Mutating a nanobody against the phosphocarrier protein HPr

The target is HPr from Planctomycetia: MTMDEEPTRTRRVRIVNAYGLHMRPASKFVAIAKDFRSDIRVEHQGARVDGKSLLEMTCLAAECGTTIGLEARGPDADEALDALAGLVAAGFHMTEEDYAP

The starting binder is a nanobody (VHH): QVKLQESGGGLVQPGGSLRLSCASSVPLSRFASVGWYRQAPGKQRELVAGIVAEVHTDYADSVKGRFTISRDDAKNTVFLQMNSLTTEDTAVYYCNAIEFRGDDVSEYWGQGTQVTVSS

This is the structural model for those sequences.
Amino acid sequence: MTMDEEPTRTRRVRIVNAYGLHMRPASKFVAIAKDFRSDIRVEHQGARVDGKSLLEMTCLAAECGTTIGLEARGPDADEALDALAGLVAAGFHMTEEDYAP
Amino acid sequence: QVKLQESGGGLVQPGGSLRLSCASSVPLSRFASVGWYRQAPGKQRELVAGIVAEVHTDYADSVKGRFTISRDDAKNTVFLQMNSLTTEDTAVYYCNAIEFRGDDVSEYWGQGTQVTVSS
Repeated sequence: MTMDEEPTRTRRVRIVNAYGLHMRPASKFVAIAKDFRSDIRVEHQGARVDGKSLLEMTCLAAECGTTIGLEARGPDADEALDALAGLVAAGFHMTEEDYAP
Repeated sequence: QVKLQESGGGLVQPGGSLRLSCASSVPLSRFASVGWYRQAPGKQRELVAGIVAEVHTDYADSVKGRFTISRDDAKNTVFLQMNSLTTEDTAVYYCNAIEFRGDDVSEYWGQGTQVTVSS
């Protein structure tokens, strides 16, 4: 283990929004992930995708109640994980109840 | 011992405005996410507006253009400016914050403030 290798930071976080990681949550995730210089990867049930790719993120199809792995490597990896894990823990700020009664 | 305390709710006529405040007992910089949720009678609690990583805002489609979330880190306070209110905005509004403490995830809720939009 040397100073020449940037360590990969990891965090596992639970999906809490009712419809899981569909197109709109994935879009919010990708938008935030692109603000960071670090490489971002997301793991779910053995699949490992680029966290800055909307196409790949929507393919994960992670459901409510499941846990995804967040991985970041780069100069702002800790900040990236904090922001992205915060988004996931907040249910991607989804407004799934935008329907009047 | 993180505590969130909402204020600023009340009765307002349609078309009116309110500003909600959420005072935090700790610096806002500790939070990965802050936000406002609301719950109308008979409905599930839903997100109204949120801030992630201090700068990334998000809004419910039903409030876009009418509501603005902001934060004042010097006062440890999160705000929700609510303009052009309608009766469908009637709900209890809750402040929420998410904090990472090492490997732990902590979620904090205020007790809520009632907003009633009625003519």

The site spans two helical stretches of HPr, around Lys28 to Asp35 and Asp82 to Ala90, a loop bearing His93, and a strand bearing Arg11. Numbering runs sequentially along each chain rather than by an antibody scheme. All structures and outcomes here are computed, so experiments might show otherwise. Each variant mutates the binder and is compared with its parent, the best design so far.

1. Would Asp58 to Trp with Phe100 to Met hurt how the binder sticks to HPr? Yes, it is predicted to hurt. In the parent, Asp58 in CDR2 forms a salt bridge with the target's Lys28 and rests against His93, while Phe100 in CDR3 lies on Arg11, Ala85 and Gly86. The variant has no reliable pose. Trp cannot supply the negative charge, but either mutation could be responsible.

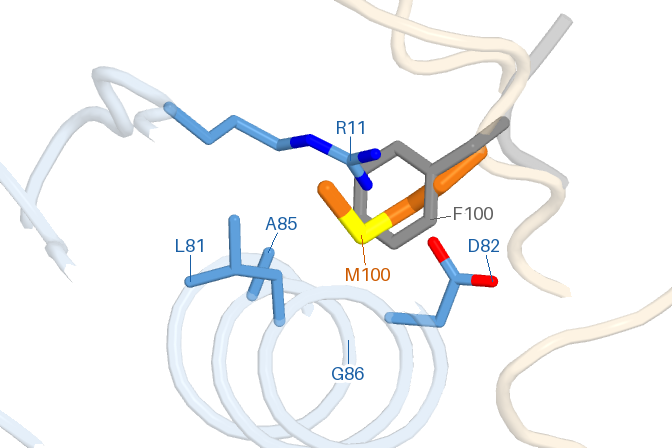
Phe100 to Met near the target's Arg11, Ala85 and Gly86, laid onto the parent's pose, with the old side chain gray, the new one orange and target residues blue. Here and below, any dashes link polar atoms that lie close in one sampled model; the text goes by what most predictions agree on, which may be fewer bonds.

2. Is binding lost with Ile51 to Leu and Asp58 to Leu? Yes, predicted binding declines. Ile51 in CDR2 has no steady contact with HPr, and the variant cannot be placed with confidence. Removing the partner of the target's Lys28 is the likelier cause, though it is not tested alone.

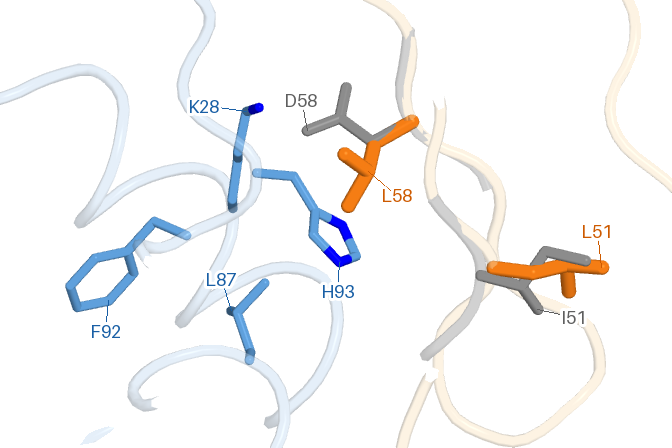
Asp58 to Leu and Ile51 to Leu, laid onto the parent's pose, with the target's Lys28 and His93.

3. Is it correct that the variant with Ala53 to Met and Asp58 to Lys outperforms the parent? No, it is predicted to underperform. Ala53 in CDR2 sits against the target's Ala83, and no dependable pose emerges after the change. Met may crowd that spot, and Lys would put a positive charge beside the target's Lys28.

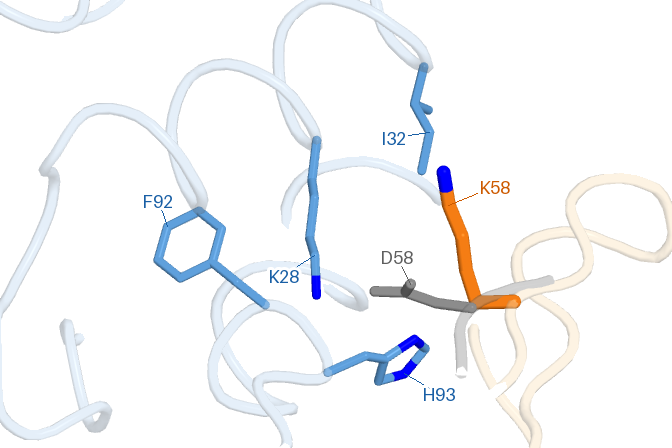
Asp58 to Lys near the target's Lys28 and His93.

4. Does the variant with Val52 to Leu and Asp58 to Glu bind more tightly or more loosely than the parent? More loosely, by prediction. Val52 in CDR2 nestles among the target's Ile32, Ala83 and Leu87. Both mutations preserve the chemistry but add a carbon, and the pose becomes uncertain, so length may matter at either position.

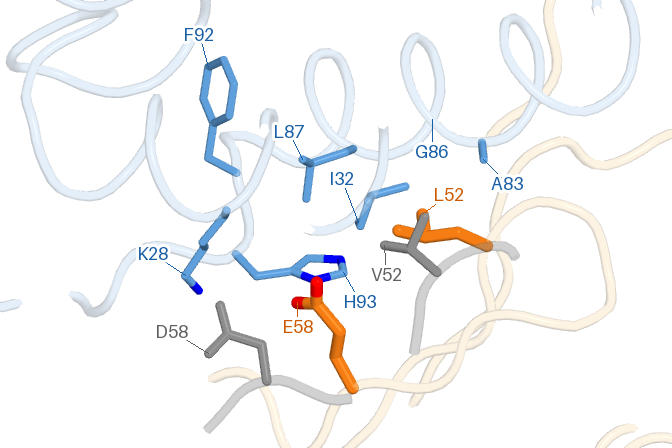
Val52 to Leu and Asp58 to Glu among the target's Lys28, Ile32, Leu87 and His93.

5. Would Gly50 to Gln with Phe100 to Asn weaken binding? Yes, it is expected to. Gly50 in CDR2 just grazes the target's His93, and the variant finds no convincing pose. Gln adds bulk where there was no side chain, while Asn removes the nonpolar cover over the target's Ala85 and Gly86. Either could be costly.

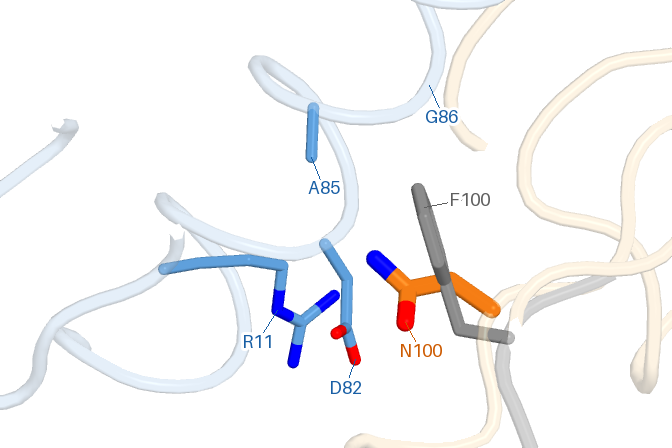
Phe100 to Asn, laid onto the parent's pose, near the target's Arg11, Ala85 and Gly86.

6. Is binding lost with Ile51 to His and Ile98 to Met? Yes, it declines in the model, and the pose is unresolved. Ile51 has no lasting target contact, and Ile98 in CDR3 only brushes the target's Ala89, so the contacts do not explain the result.

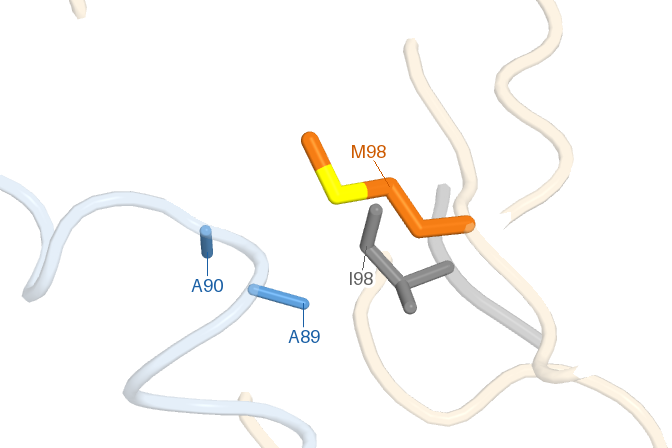
Ile98 to Met beside the target's Ala89 and Ala90.

7. Does the variant with Ser33 to Glu and Ile98 to Leu outperform the parent? No, it is predicted to do worse. Ser33 in CDR1 lightly touches the target's Gly86, Ala90 and His93, and Ile98 skims Ala89. The variant has no trustworthy pose. A long, charged Glu may suit this small, largely nonpolar patch poorly, although Leu98 could contribute.

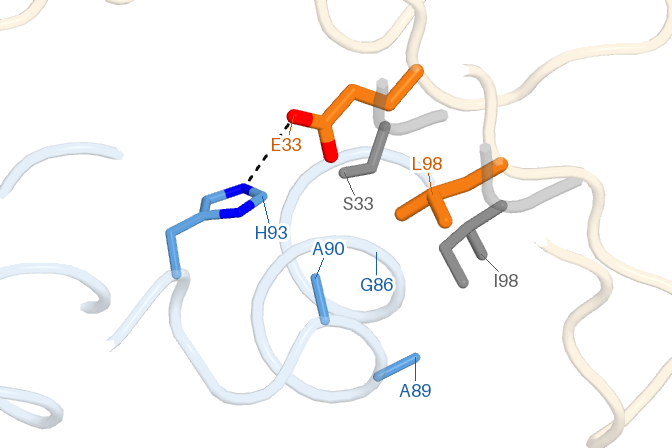
Ser33 to Glu and Ile98 to Leu near the target's Gly86, Ala89, Ala90 and His93.

8. Does Ser33 to Tyr make binding tighter or looser? Looser, according to the prediction. This mutation alone leaves the binder without a settled pose. The space between the target's Gly86, Ala90 and His93 is probably too small for an aromatic ring.

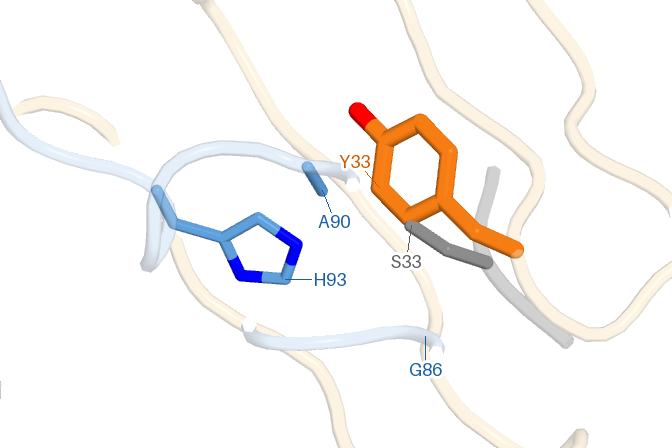
Ser33 to Tyr near the target's Gly86, Ala90 and His93.

9. Would Gly50 to Asp with Ile51 to Val hurt binding? Yes, it is predicted to. Of the two parent residues, only Gly50 reaches HPr, at His93, and the variant cannot be reliably positioned. Asp may be hard to fit there, though trimming Ile51 could also disturb CDR2.

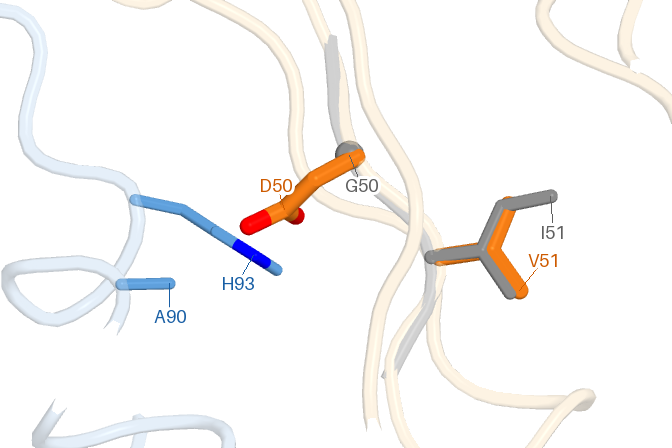
Gly50 to Asp and Ile51 to Val, laid onto the parent's pose, with the target's Ala90 and His93.

10. Is binding lost with Gly50 to Phe? Yes, modelled binding declines. The faint contact with the target's His93 gives way to an uncertain pose. With polar, acidic and now aromatic replacements all in weaker variants, lack of room seems a better explanation than any one chemistry.

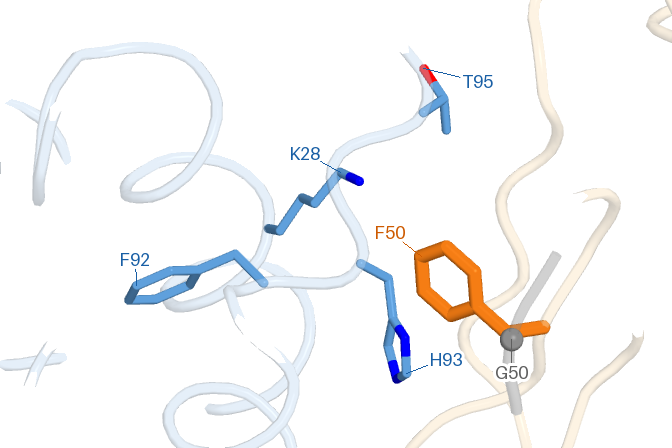
Gly50 to Phe near the target's Lys28, His93 and Thr95.

11. Is it correct that Ser33 to Thr outperforms the parent? Yes, it is predicted to bind far better, and it becomes the parent. Where Ser only grazed the target's Gly86, Ala90 and His93, Thr packs against Gly86. Glycine leaves the helix surface exposed, and one added methyl group probably fills a gap too small for Glu or Tyr.

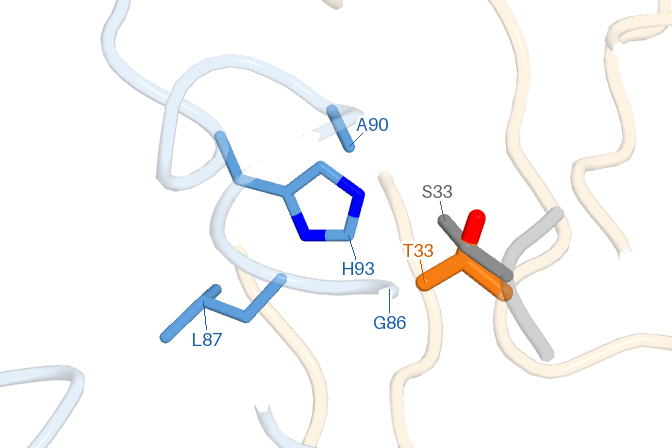
Ser33 to Thr beside the target's Gly86, Leu87, Ala90 and His93.

12. Does the variant with Gly102 to Leu and Asp103 to Leu bind more tightly or more loosely? Much more loosely, by prediction. In the parent's CDR3, Gly102 makes a backbone hydrogen bond to the target's Arg11, and Asp103 brushes Thr10, Arg11 and Arg12. The variant has no credible pose. Two greasy side chains probably suit this basic strand poorly, and the loop may need glycine's flexibility.

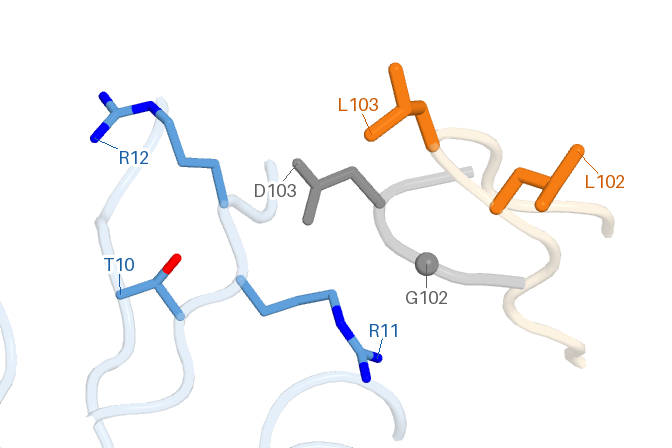
Gly102 to Leu and Asp103 to Leu near the target's Thr10, Arg11 and Arg12.

13. Would Ala32 to Pro with Val34 to Met, both in CDR1, hurt binding? No, the pair should help, and both are carried forward. Ala32 skimmed the target's Asp82 and Gly86, whereas Pro rests on Asp82. Met34 just reaches His93, where Val had no steady contact. The binder's Thr33 gains a hydrogen bond to the Gly86 backbone, and its Phe100 now meets Val13. Its Glu46 trades one like-charged target neighbor, Glu97, for Glu96. Pro may steady the loop, but the credit cannot be divided.

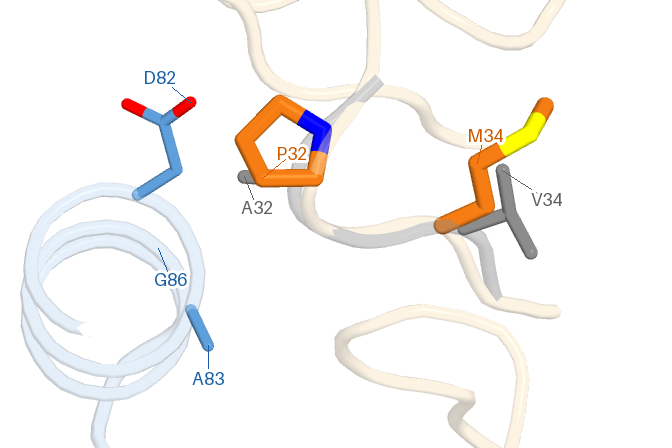
Ala32 to Pro and Val34 to Met, with the target's Asp82, Ala83 and Gly86.

14. Is binding lost with Gly102 to Lys and Asp103 to Lys? Yes, predicted binding falls sharply. In this parent, Gly102 bonds to the target's Arg11, and Asp103 lies against Arg12 and hydrogen-bonds to its backbone. Neither Lys keeps a steady contact, plausibly because the arginines repel them. The binder's Val105 gains contact with Ala89, but its Thr33 and Asp58 lose hydrogen bonds to Gly86 and His93.

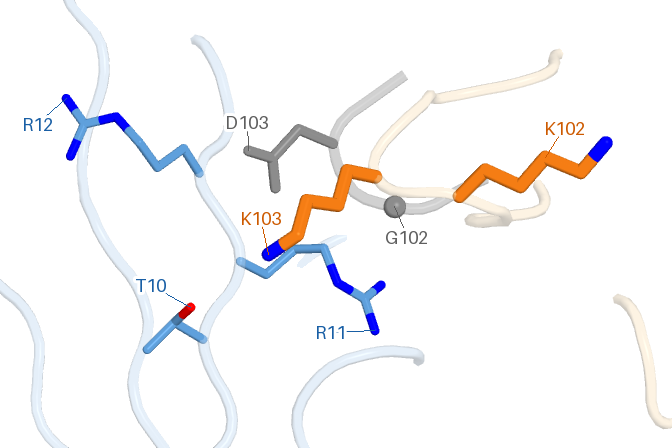
Gly102 to Lys and Asp103 to Lys near the target's Thr10, Arg11 and Arg12.

15. Does the variant with Gly50 to Leu and Gly102 to Asp outperform the parent? No, it is predicted to fall far short. The glycines lay by the target's His93 and Arg11, respectively, and without them no firm pose is found. Asp would complement the arginines in charge, but crowding at 50 or altered loop shape at 102 may outweigh that.

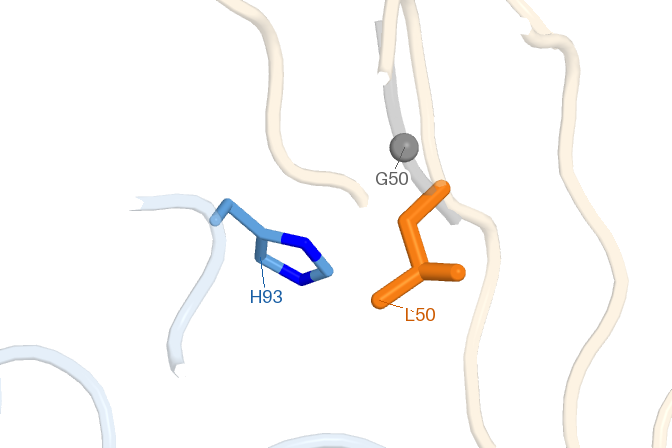
Gly50 to Leu beside the target's His93.

16. Does Asp103 to Lys alone make binding tighter or looser? Much looser, in the model. Lys keeps neither the packing nor the hydrogen bond with the target's Arg12. The binder's Gly102 also loses its bond to Arg11, and its Phe100 leaves Val13. This one mutation suffices for a large loss, suggesting that Asp103 anchors CDR3 to the basic strand.

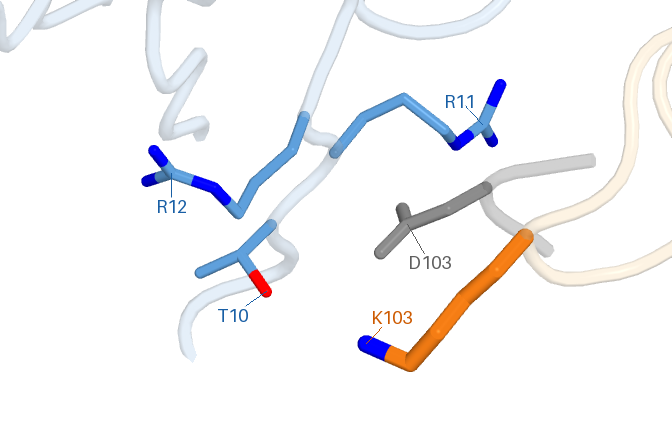
Asp103 to Lys near the target's Thr10, Arg11 and Arg12.

17. Would Glu54 to Thr with Phe100 to Ile hurt binding? No, it is expected to help, and this variant becomes the parent. Position 54 in CDR2 has no steady target contact before or after. Phe100 spread over the target's Arg11, Val13, Ala85, Gly86 and Ala89, while Ile keeps only Ala85 and Gly86. The binder's Leu47 gains Thr95 and its Val105 gains Ala89. Its Glu46 no longer sits by Glu96, though its Asp58 loses the hydrogen bond to His93. A compact Ile may let the binder settle better, or shedding Glu54's charge may help near an acidic surface.

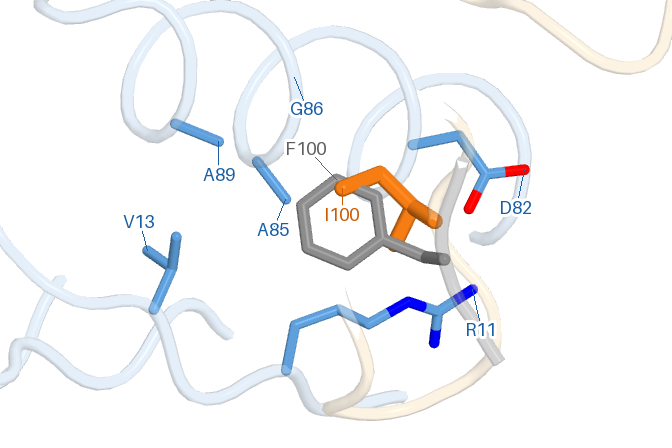
Phe100 to Ile among the target's Arg11, Val13, Ala85, Gly86 and Ala89.

18. Is binding lost with Ala53 to Ile and Val55 to Gly? No, predicted binding is about the same, and the parent is retained. In CDR2, Ala53 grazed the target's Phe36 and Ala83, and Ile grazes only Ala83. Gly55 gives up Val's faint contact with Asp35. The binder's Thr54 gains Phe36, His56 gains Ala31 and Asp58 regains its bond to His93, but Val52 leaves Ala83 and Leu87. These shifts appear to cancel.

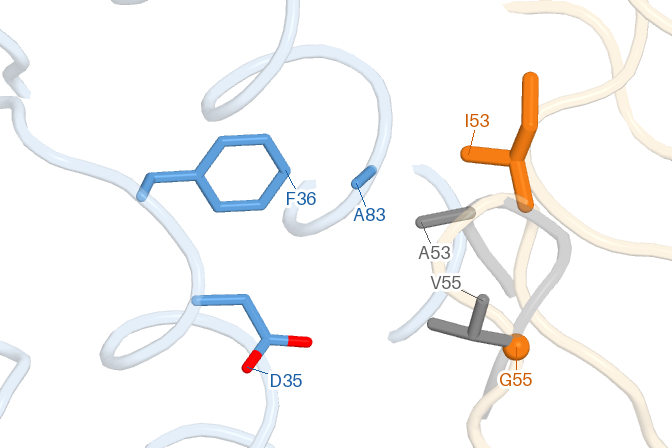
Ala53 to Ile and Val55 to Gly near the target's Asp35, Phe36 and Ala83.

The best design is variant 17, carrying Pro32, Thr33, Met34, Thr54 and Ile100. It has a confidently modelled interface and is predicted to bind far better than the start.

Its sequence is: QVKLQESGGGLVQPGGSLRLSCASSVPLSRFPTMGWYRQAPGKQRELVAGIVATVHTDYADSVKGRFTISRDDAKNTVFLQMNSLTTEDTAVYYCNAIEIRGDDVSEYWGQGTQVTVSS

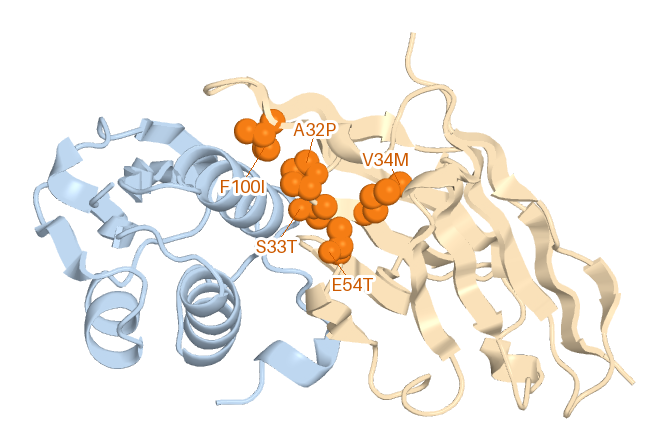
The final complex, with HPr pale blue, the binder pale orange and side chains that differ from the start as orange spheres.

The predictions favor compact side chains against the HPr helix from Asp82 to Ala90. The binder's Thr33, the only gain traced to a single mutation, packs on Gly86 and bonds to its backbone. Around it, Pro32 meets Asp82, Ile100 covers Ala85 and Gly86, and Ile98 and Val105 lie on Ala89. The binder's Val52 fills the nonpolar patch of Ile32, Ala83 and Leu87, and its framework Leu47 rests on His93 and Thr95.

At the edges, the predictions favor matched polar groups: the binder's His56 with Asp35, Asp58 with Lys28, the Gly102 backbone with Arg11, and Asp103 with Arg12. The clearest things to avoid are bulk at 33 and 50 and a positive charge at 103. Replacing Ile51, Asp58 or Gly102 also looks unfavorable, although those positions only ever change alongside another.